The starting design was a 115-residue nanobody lying across a strand surface and a neighbouring helix of its target, a HicB family antitoxin from a Desulfovibrio type II toxin-antitoxin system.

Target sequence: MKTYFAAFIPSDGQWAVLFADFELSTQGDTLGEAFAAAQEALHGRVKCMMEDGEALPEPSDMVQARSRIAHWCAEEDLPLPEGTLFQMVPCEEVSTRLVRVNVSFPESVLERIDAKAKLAGMTRSGFLAVAAQRYQA

Starting nanobody: QVQLQESGGGLVQAGGSLRLSCAASGSLVDIAIRTWYRQAPGKQREWVATMTPKGRTKYASSVEGRFTLSRDNAKNTVYLQMNSLKPEDTAVYYCNLRFFVNEYWGQGTQVTVSS

Predicted starting complex, target first:
Amino acid sequence: MKTYFAAFIPSDGQWAVLFADFELSTQGDTLGEAFAAAQEALHGRVKCMMEDGEALPEPSDMVQARSRIAHWCAEEDLPLPEGTLFQMVPCEEVSTRLVRVNVSFPESVLERIDAKAKLAGMTRSGFLAVAAQRYQA
Amino acid sequence: QVQLQESGGGLVQAGGSLRLSCAASGSLVDIAIRTWYRQAPGKQREWVATMTPKGRTKYASSVEGRFTLSRDNAKNTVYLQMNSLKPEDTAVYYCNLRFFVNEYWGQGTQVTVSS
Repeated sequence: MKTYFAAFIPSDGQWAVLFADFELSTQGDTLGEAFAAAQEALHGRVKCMMEDGEALPEPSDMVQARSRIAHWCAEEDLPLPEGTLFQMVPCEEVSTRLVRVNVSFPESVLERIDAKAKLAGMTRSGFLAVAAQRYQA
Repeated sequence: QVQLQESGGGLVQAGGSLRLSCAASGSLVDIAIRTWYRQAPGKQREWVATMTPKGRTKYASSVEGRFTLSRDNAKNTVYLQMNSLKPEDTAVYYCNLRFFVNEYWGQGTQVTVSS
């Protein structure tokens, strides 16, 4: 699991996020929400890069990350505010290879899954993947 | 999350003045680049003026000396003071807020300069 540094920049009670190793930025209303947004943005960016066959950048260390962020802020004529935090953001693993797994379901549950997949014009596997992506805990 | 609202457009005679306002809500206001663009009918949108977070300003050559950017950070608002207006300045003026790769646009305000 790789981790990448991002700067968490306070702005009017909220937080902006800028990654050191990607042209990627996001924001959140609180630090926790900004971190969650950073994880989601990183996951999406990495997924796109892997699907396009692009190599991921080597993660910067703290010194490199601070230098890169300072450089980009200077280009934007932005003095970094006091309270800016540098945090490591974990990259959720993404794989595009098909993996076969064995799962067990009660028979009536599987029948409902297959019926819904058929109505949606999907395979069982495709339906389950979409359903898992839409699940809200 | 960021919303921009332009105001202050209207009809004015050549040589006159208008002040456009761009009020912003949400985060990023004090750390973003603020830019005005304009688009005349049938033409591509063109850059007019930019203000950096430090307050440094830049202007397109066609408006330099006539237009002035300023801001009121307490109101999260950027102003474009337009003096010595010409019929060629007739356009819809759009404000823009950019934080690195994140960009937000207002809906535009019409400026019409009669000869």

All structures and binding outcomes described here were predicted by computation, not measured. Numbering runs sequentially along each chain, without an antibody numbering scheme.

CDR1 lay over the target's Ile9, Ser11, Gln14 and Ala16. CDR2 gathered around the target's loop residue Asp77, with binder Lys54 and Arg56 forming salt bridges to it. CDR3 reached from the target's Glu23 and Ser25 across to the helix carrying Trp72, Cys73 and Glu76. Each trial was compared with the baseline, the best design up to that point.

Trial 1 combined P53K and F99N, and predicted binding was much weaker. In the binder, Pro53 had rested on target Asp77 and Leu78, and Phe99 had covered target Ile9, Ala16 and Ser25. The variant could not be placed reliably. Putting polar groups on these largely nonpolar contacts was plausibly costly, though the two substitutions could not be separated.

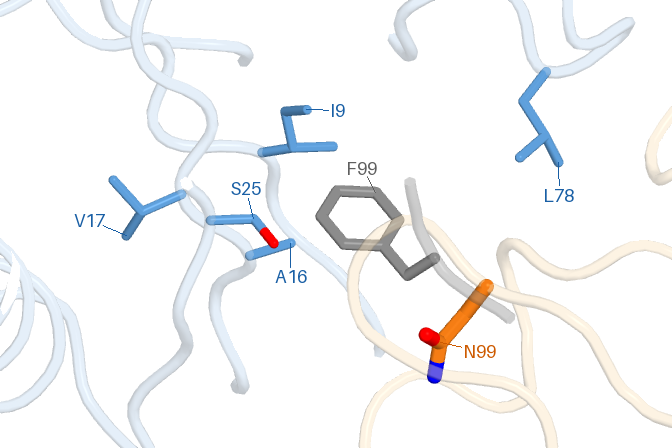
F99N near target Ile9, Ala16 and Ser25, with the old side chain in gray, the new one in orange and target residues in blue. The close-ups each come from a single predicted structure, whose polar contacts are dashed; the description keeps to bonds found in a majority of the models.

Trial 2, S27I, also weakened predicted binding. Ser27 in CDR1 had hydrogen-bonded to target Gln14 through both backbone and side chain. No dependable pose emerged for isoleucine, but its branched bulk may have crowded the loop or restricted its shape.

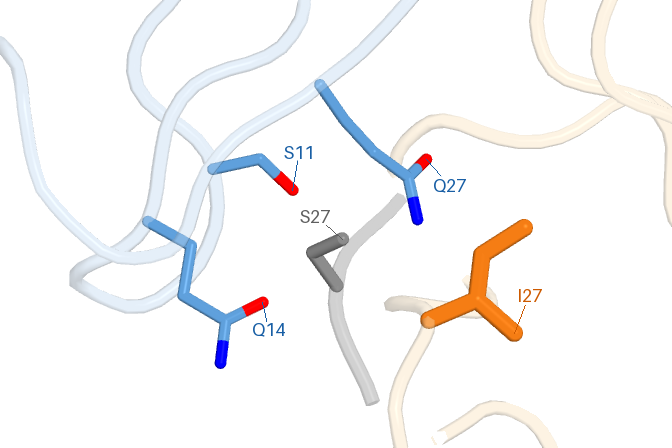
S27I laid onto the earlier design's pose, beside target Ser11, Gln14 and Gln27.

In trial 3, the predicted effect of I33F was negative. The new ring lay against target Glu76, as the isoleucine had, and binder Phe99 gained contact with target Gln27. However, binder Ser27 lost its side-chain hold on target Gln14, and binder Leu28 lost its backbone hydrogen bond to target Ser11. The larger residue seemed to unsettle the rest of CDR1.

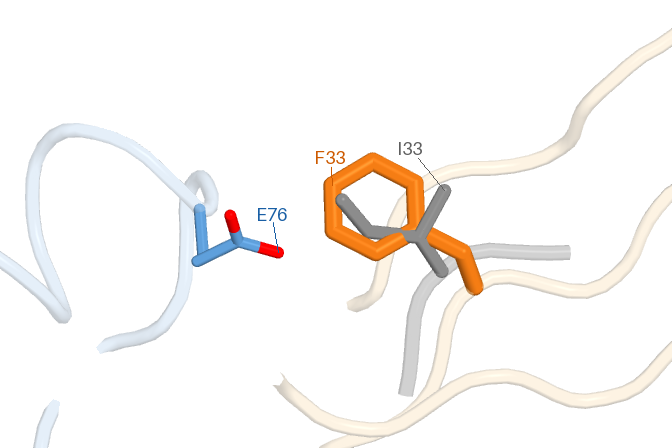
I33F next to target Glu76.

Trial 4 paired I31M with T52G and gave much weaker predicted binding. Binder Ile31 had nestled among target Ile9, Ser11 and Leu78, while binder Thr52 had hydrogen-bonded to target Asp77. The variant's position was uncertain. Methionine is more flexible than isoleucine and glycine has no hydroxyl to offer, so either could have contributed.

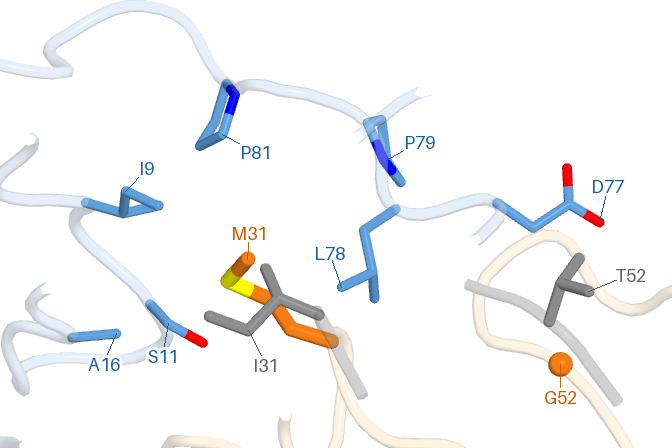
I31M and T52G with target Ile9, Ser11, Asp77 and Leu78.

With S27G in trial 5, predicted binding was stronger. Glycine gave up the serine's hydrogen bonds and only grazed target Gln14, but the backbone of binder Gly26 now bonded to target Gln27. Taken with the isoleucine result, this suggested that room or backbone freedom mattered more here than the serine's contacts. S27G entered the baseline.

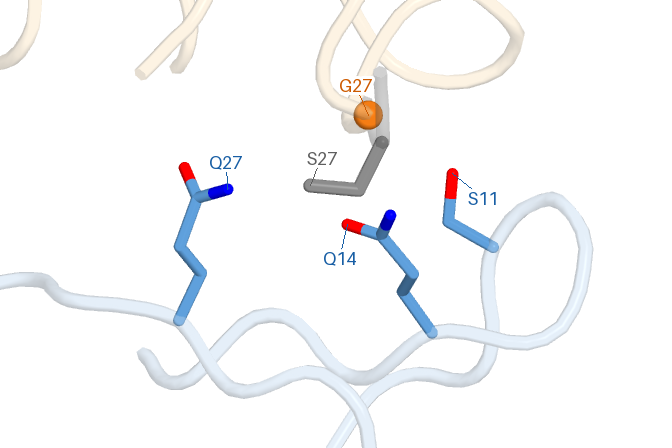
S27G near target Ser11, Gln14 and Gln27.

Trial 6, D30S, left predicted binding essentially unchanged. Binder Asp30 had hydrogen-bonded to target Ser11 while sitting close to the like charge of target Asp12. Serine bonded to both, and the backbone of binder Val29 also reached Asp12. These apparently better contacts brought no clear benefit, and the aspartate stayed.

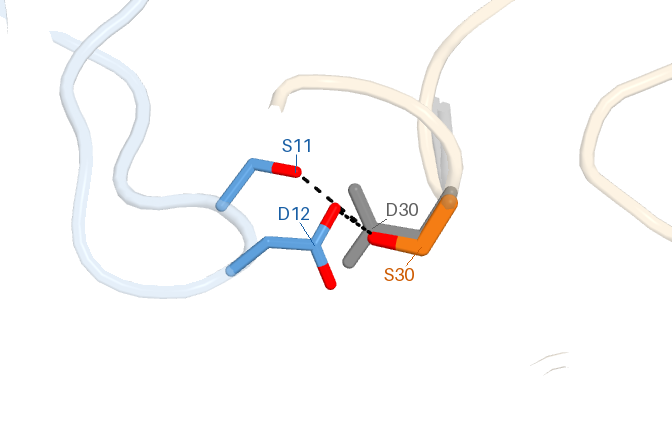
D30S beside target Ser11 and Asp12.

Trial 7 brought I33F together with P53L, and the predicted effect was strongly negative. Binder Ile33 had touched target Glu76 and binder Pro53 had leaned on target Leu78, but the variant had no trustworthy pose. I33F had already been unfavorable alone, and losing the proline's constraint on CDR2 may have added to the cost.

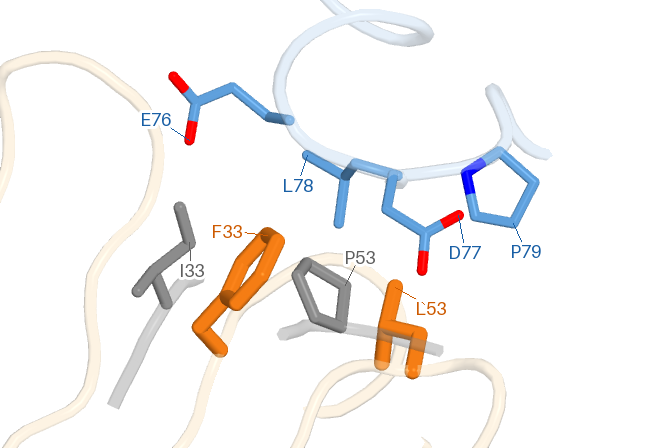
P53L and I33F with target Glu76, Asp77, Leu78 and Pro79.

For trial 8, K54R and V101Q, predicted binding was stronger. Binder Arg54 kept the lysine's salt bridge to target Asp77 and its contact with target Pro79, and formed a backbone-to-backbone hydrogen bond with Asp77. Binder Gln101 still lay against target Glu23 and Leu24, as valine had, but added hydrogen bonds to the Leu24 backbone and to both backbone and side chain of Ser25. An amide is well suited to such exposed polar groups at a strand's edge. Although binder Phe100 lost contact with target Leu78, the pair was carried forward, with neither substitution tested alone.

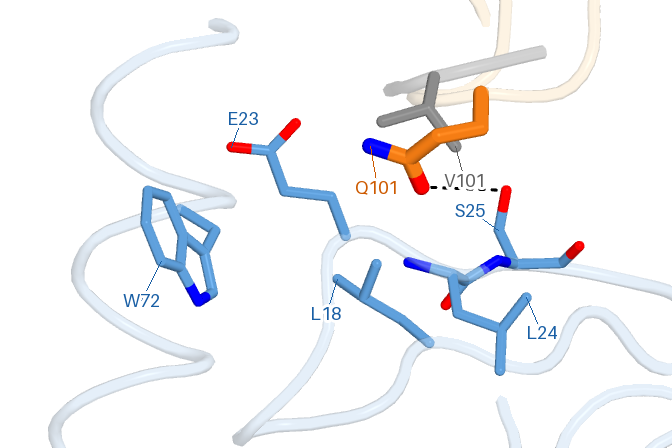
V101Q alongside target Glu23, Leu24 and Ser25.

Trial 9 introduced I33V and N102V, with a positive predicted effect. Binder Val33 drew back until it scarcely met target Glu76. Binder Val102 gave up the asparagine's hydrogen bond to target Ser25 and packed against both Ser25 and Thr26, while binder Phe99 extended its contacts to target Leu18. Less bulk at 33 and a strand-favoring side chain at 102 may have let CDR3 settle more closely. Both substitutions joined the baseline.

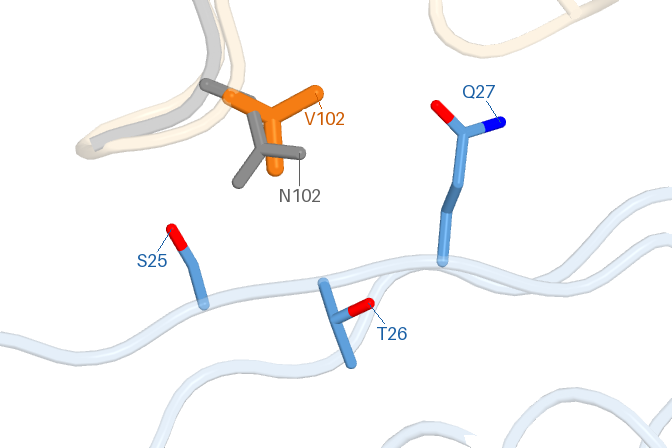
N102V with target Ser25, Thr26 and Gln27.

Predicted binding became much weaker in trial 10, with L28A and F99I. Binder Leu28 had packed against target Ala16 and Gln27 and made a backbone bond to Ser11, whereas alanine offered only a backbone bond to Gln27. Binder Ile99 merely brushed the target, losing the ring's contacts with Ile9 and Leu18. Binder Gln101 and Val102 also lost some of their grip. Shrinking both side chains probably left the strand surface poorly covered.

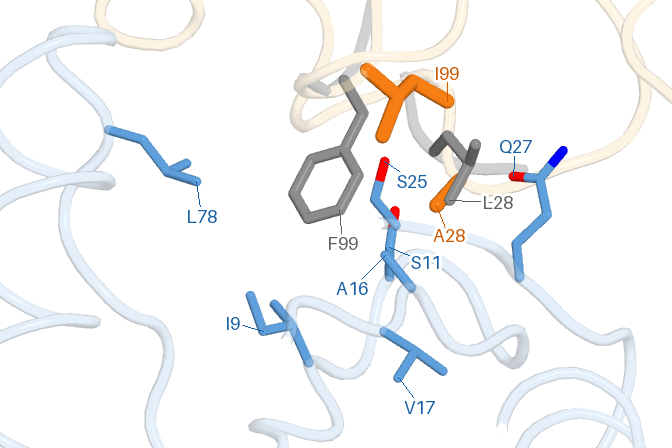
F99I and L28A over target Ile9, Ala16, Ser25 and Gln27.

In trial 11, D30N made no appreciable difference to predicted binding. Asparagine exchanged the hydrogen bond to target Ser11 for one to target Asp12 and removed the like-charge pairing. As with serine, the result suggested that this repulsion cost little, and binder Asp30 was retained.

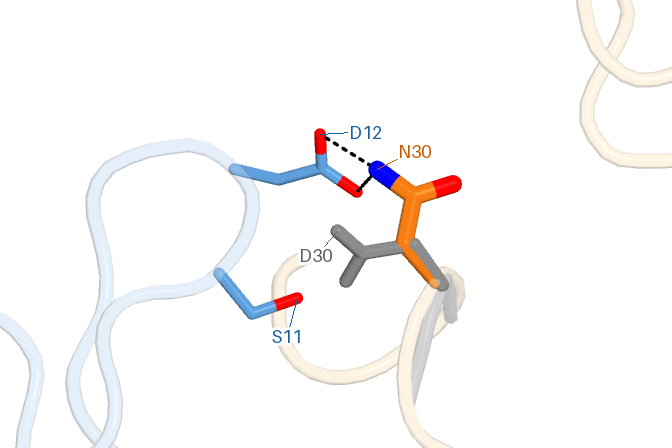
D30N next to target Ser11 and Asp12.

Trial 12 tested R54T with Q101L, and predicted binding was weaker. Binder Thr54 could hydrogen-bond to target Asp77, but the salt bridge and backbone pairing were gone. Binder Leu101 kept only its packing against target Glu23 and a backbone bond to Ser25. Contacts from binder Phe99 to target Leu18 and from binder Val102 to target Thr26 also disappeared. The loss of charge, of the amide, or of both could explain the decline.

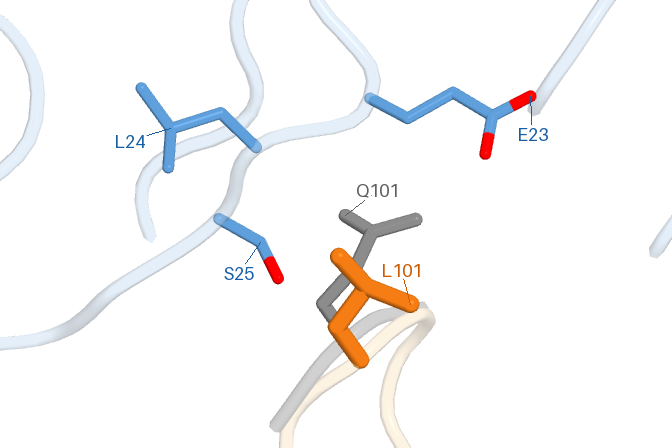
Q101L beside target Glu23, Leu24 and Ser25.

Y104F, in trial 13, had a neutral predicted effect. Removing the hydroxyl from binder Tyr104 broke its hydrogen bond to target Gln27 and left the ring hardly in contact. That bond appeared dispensable, but nothing was gained and the tyrosine remained.

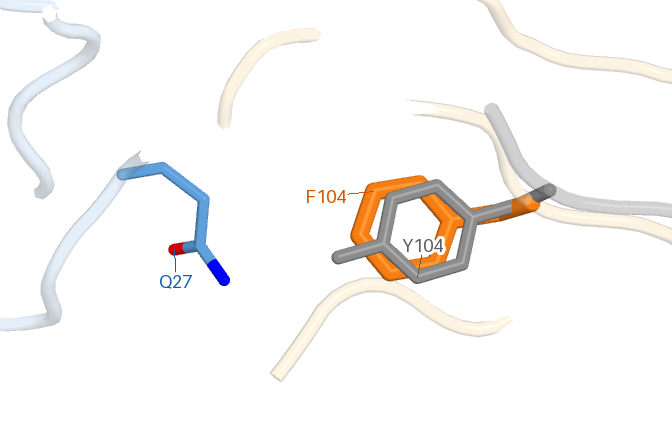
Y104F near target Gln27.

Trial 14 combined G27K with V33I and produced much weaker predicted binding. Binder Lys27 packed against target Gln14, where glycine had made only glancing contact, and binder Ile33 again pressed on target Glu76. The one contact lost was between binder Phe99 and target Leu18, which hardly explained so large a drop. The direction did fit a preference for small residues at both positions.

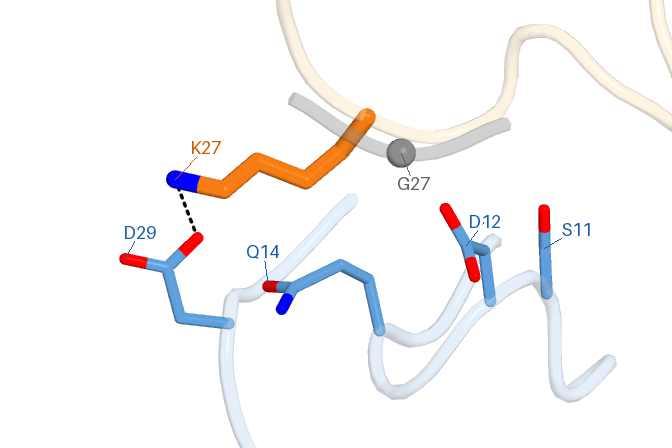
G27K among target Ser11, Asp12, Gln14 and Asp29.

The predicted effect of G27D and I31L in trial 15 was strongly negative. Binder Asp27 hydrogen-bonded to target Gln14 but came close to the like charge of target Asp29. Binder Leu31 touched the same residues as isoleucine had. Although binder Phe100 regained target Leu78, binder Leu28 lost its bond to target Ser11, and binder Phe99 lost target Ile9 and Leu18. Repulsion, a stiffer loop or leucine's different branching may have disturbed the fit.

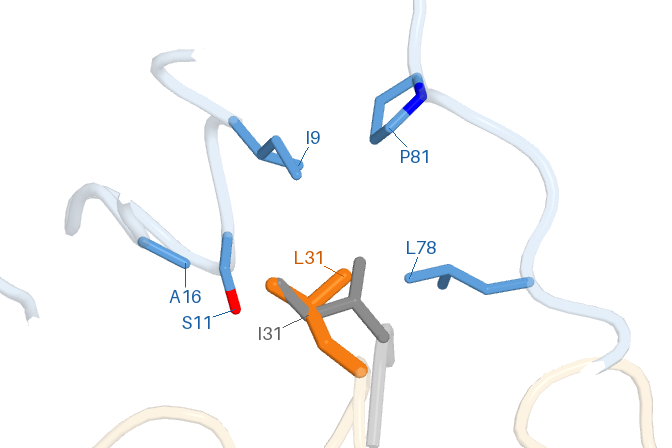
I31L with target Ile9, Ser11, Ala16 and Leu78.

Trial 16 made I31S and R98Y, and predicted binding was far weaker. Serine removed the hydrocarbon bulk that binder Ile31 had set between target Ile9 and Leu78, and tyrosine could not reproduce the salt bridge from binder Arg98 to target Glu76. With no reliable pose for the variant, either loss remained a plausible cause.

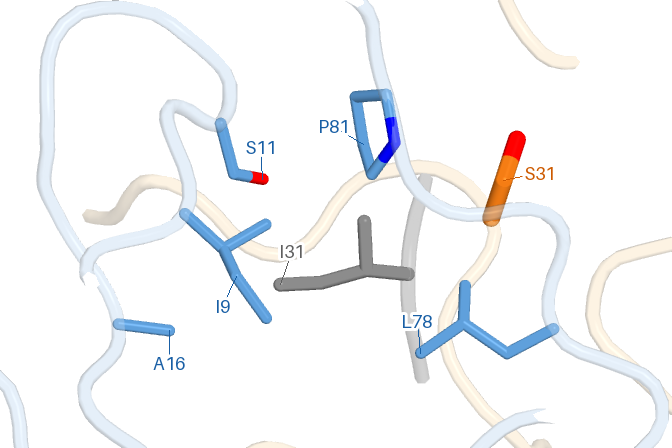
I31S laid onto the earlier design's pose, near target Ile9, Ser11 and Leu78.

The best design overall was the one from trial 9, carrying S27G, I33V, K54R, V101Q and N102V. Its predicted binding was much stronger than that of the starting design, and its interface was modelled with confidence.

Final nanobody: QVQLQESGGGLVQAGGSLRLSCAASGGLVDIAVRTWYRQAPGKQREWVATMTPRGRTKYASSVEGRFTLSRDNAKNTVYLQMNSLKPEDTAVYYCNLRFFQVEYWGQGTQVTVSS

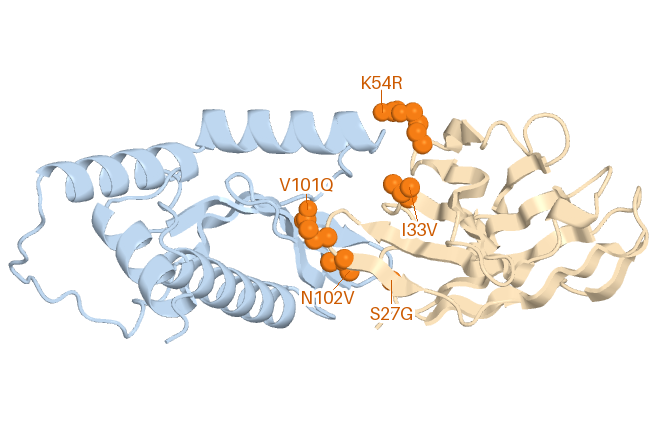
The whole final complex, with the target in pale blue, the binder in pale orange and the side chains that differ from the start as orange spheres.

The predictions favored a binder that covered the target's nonpolar surface and met its acidic edge with positive charge. Binder Leu28, Ile31 and Phe99 supplied the cover over target Ile9, Ala16, Leu18 and Leu78, with Pro53 alongside. Every variant that replaced one of these fared much worse, though always with a second substitution present. Binder Phe100, which was never varied, lay against target Trp72 and Cys73. At the acidic edge, binder Arg54, Arg56 and Thr52 engaged target Asp77, and binder Arg98 engaged Glu76. Along target Leu24 to Thr26, the favored combination was a hydrogen-bonding amide at binder position 101 and a compact, branched side chain at 102.

Elsewhere in the binder, the predictions favored glycine at 27 and a small residue such as valine at 33, while 30 and 104 tolerated the conservative changes tried. They argued against adding bulk at 27 or 33, thinning the hydrophobic cover, or removing the basic side chains facing the target's Glu76 and Asp77.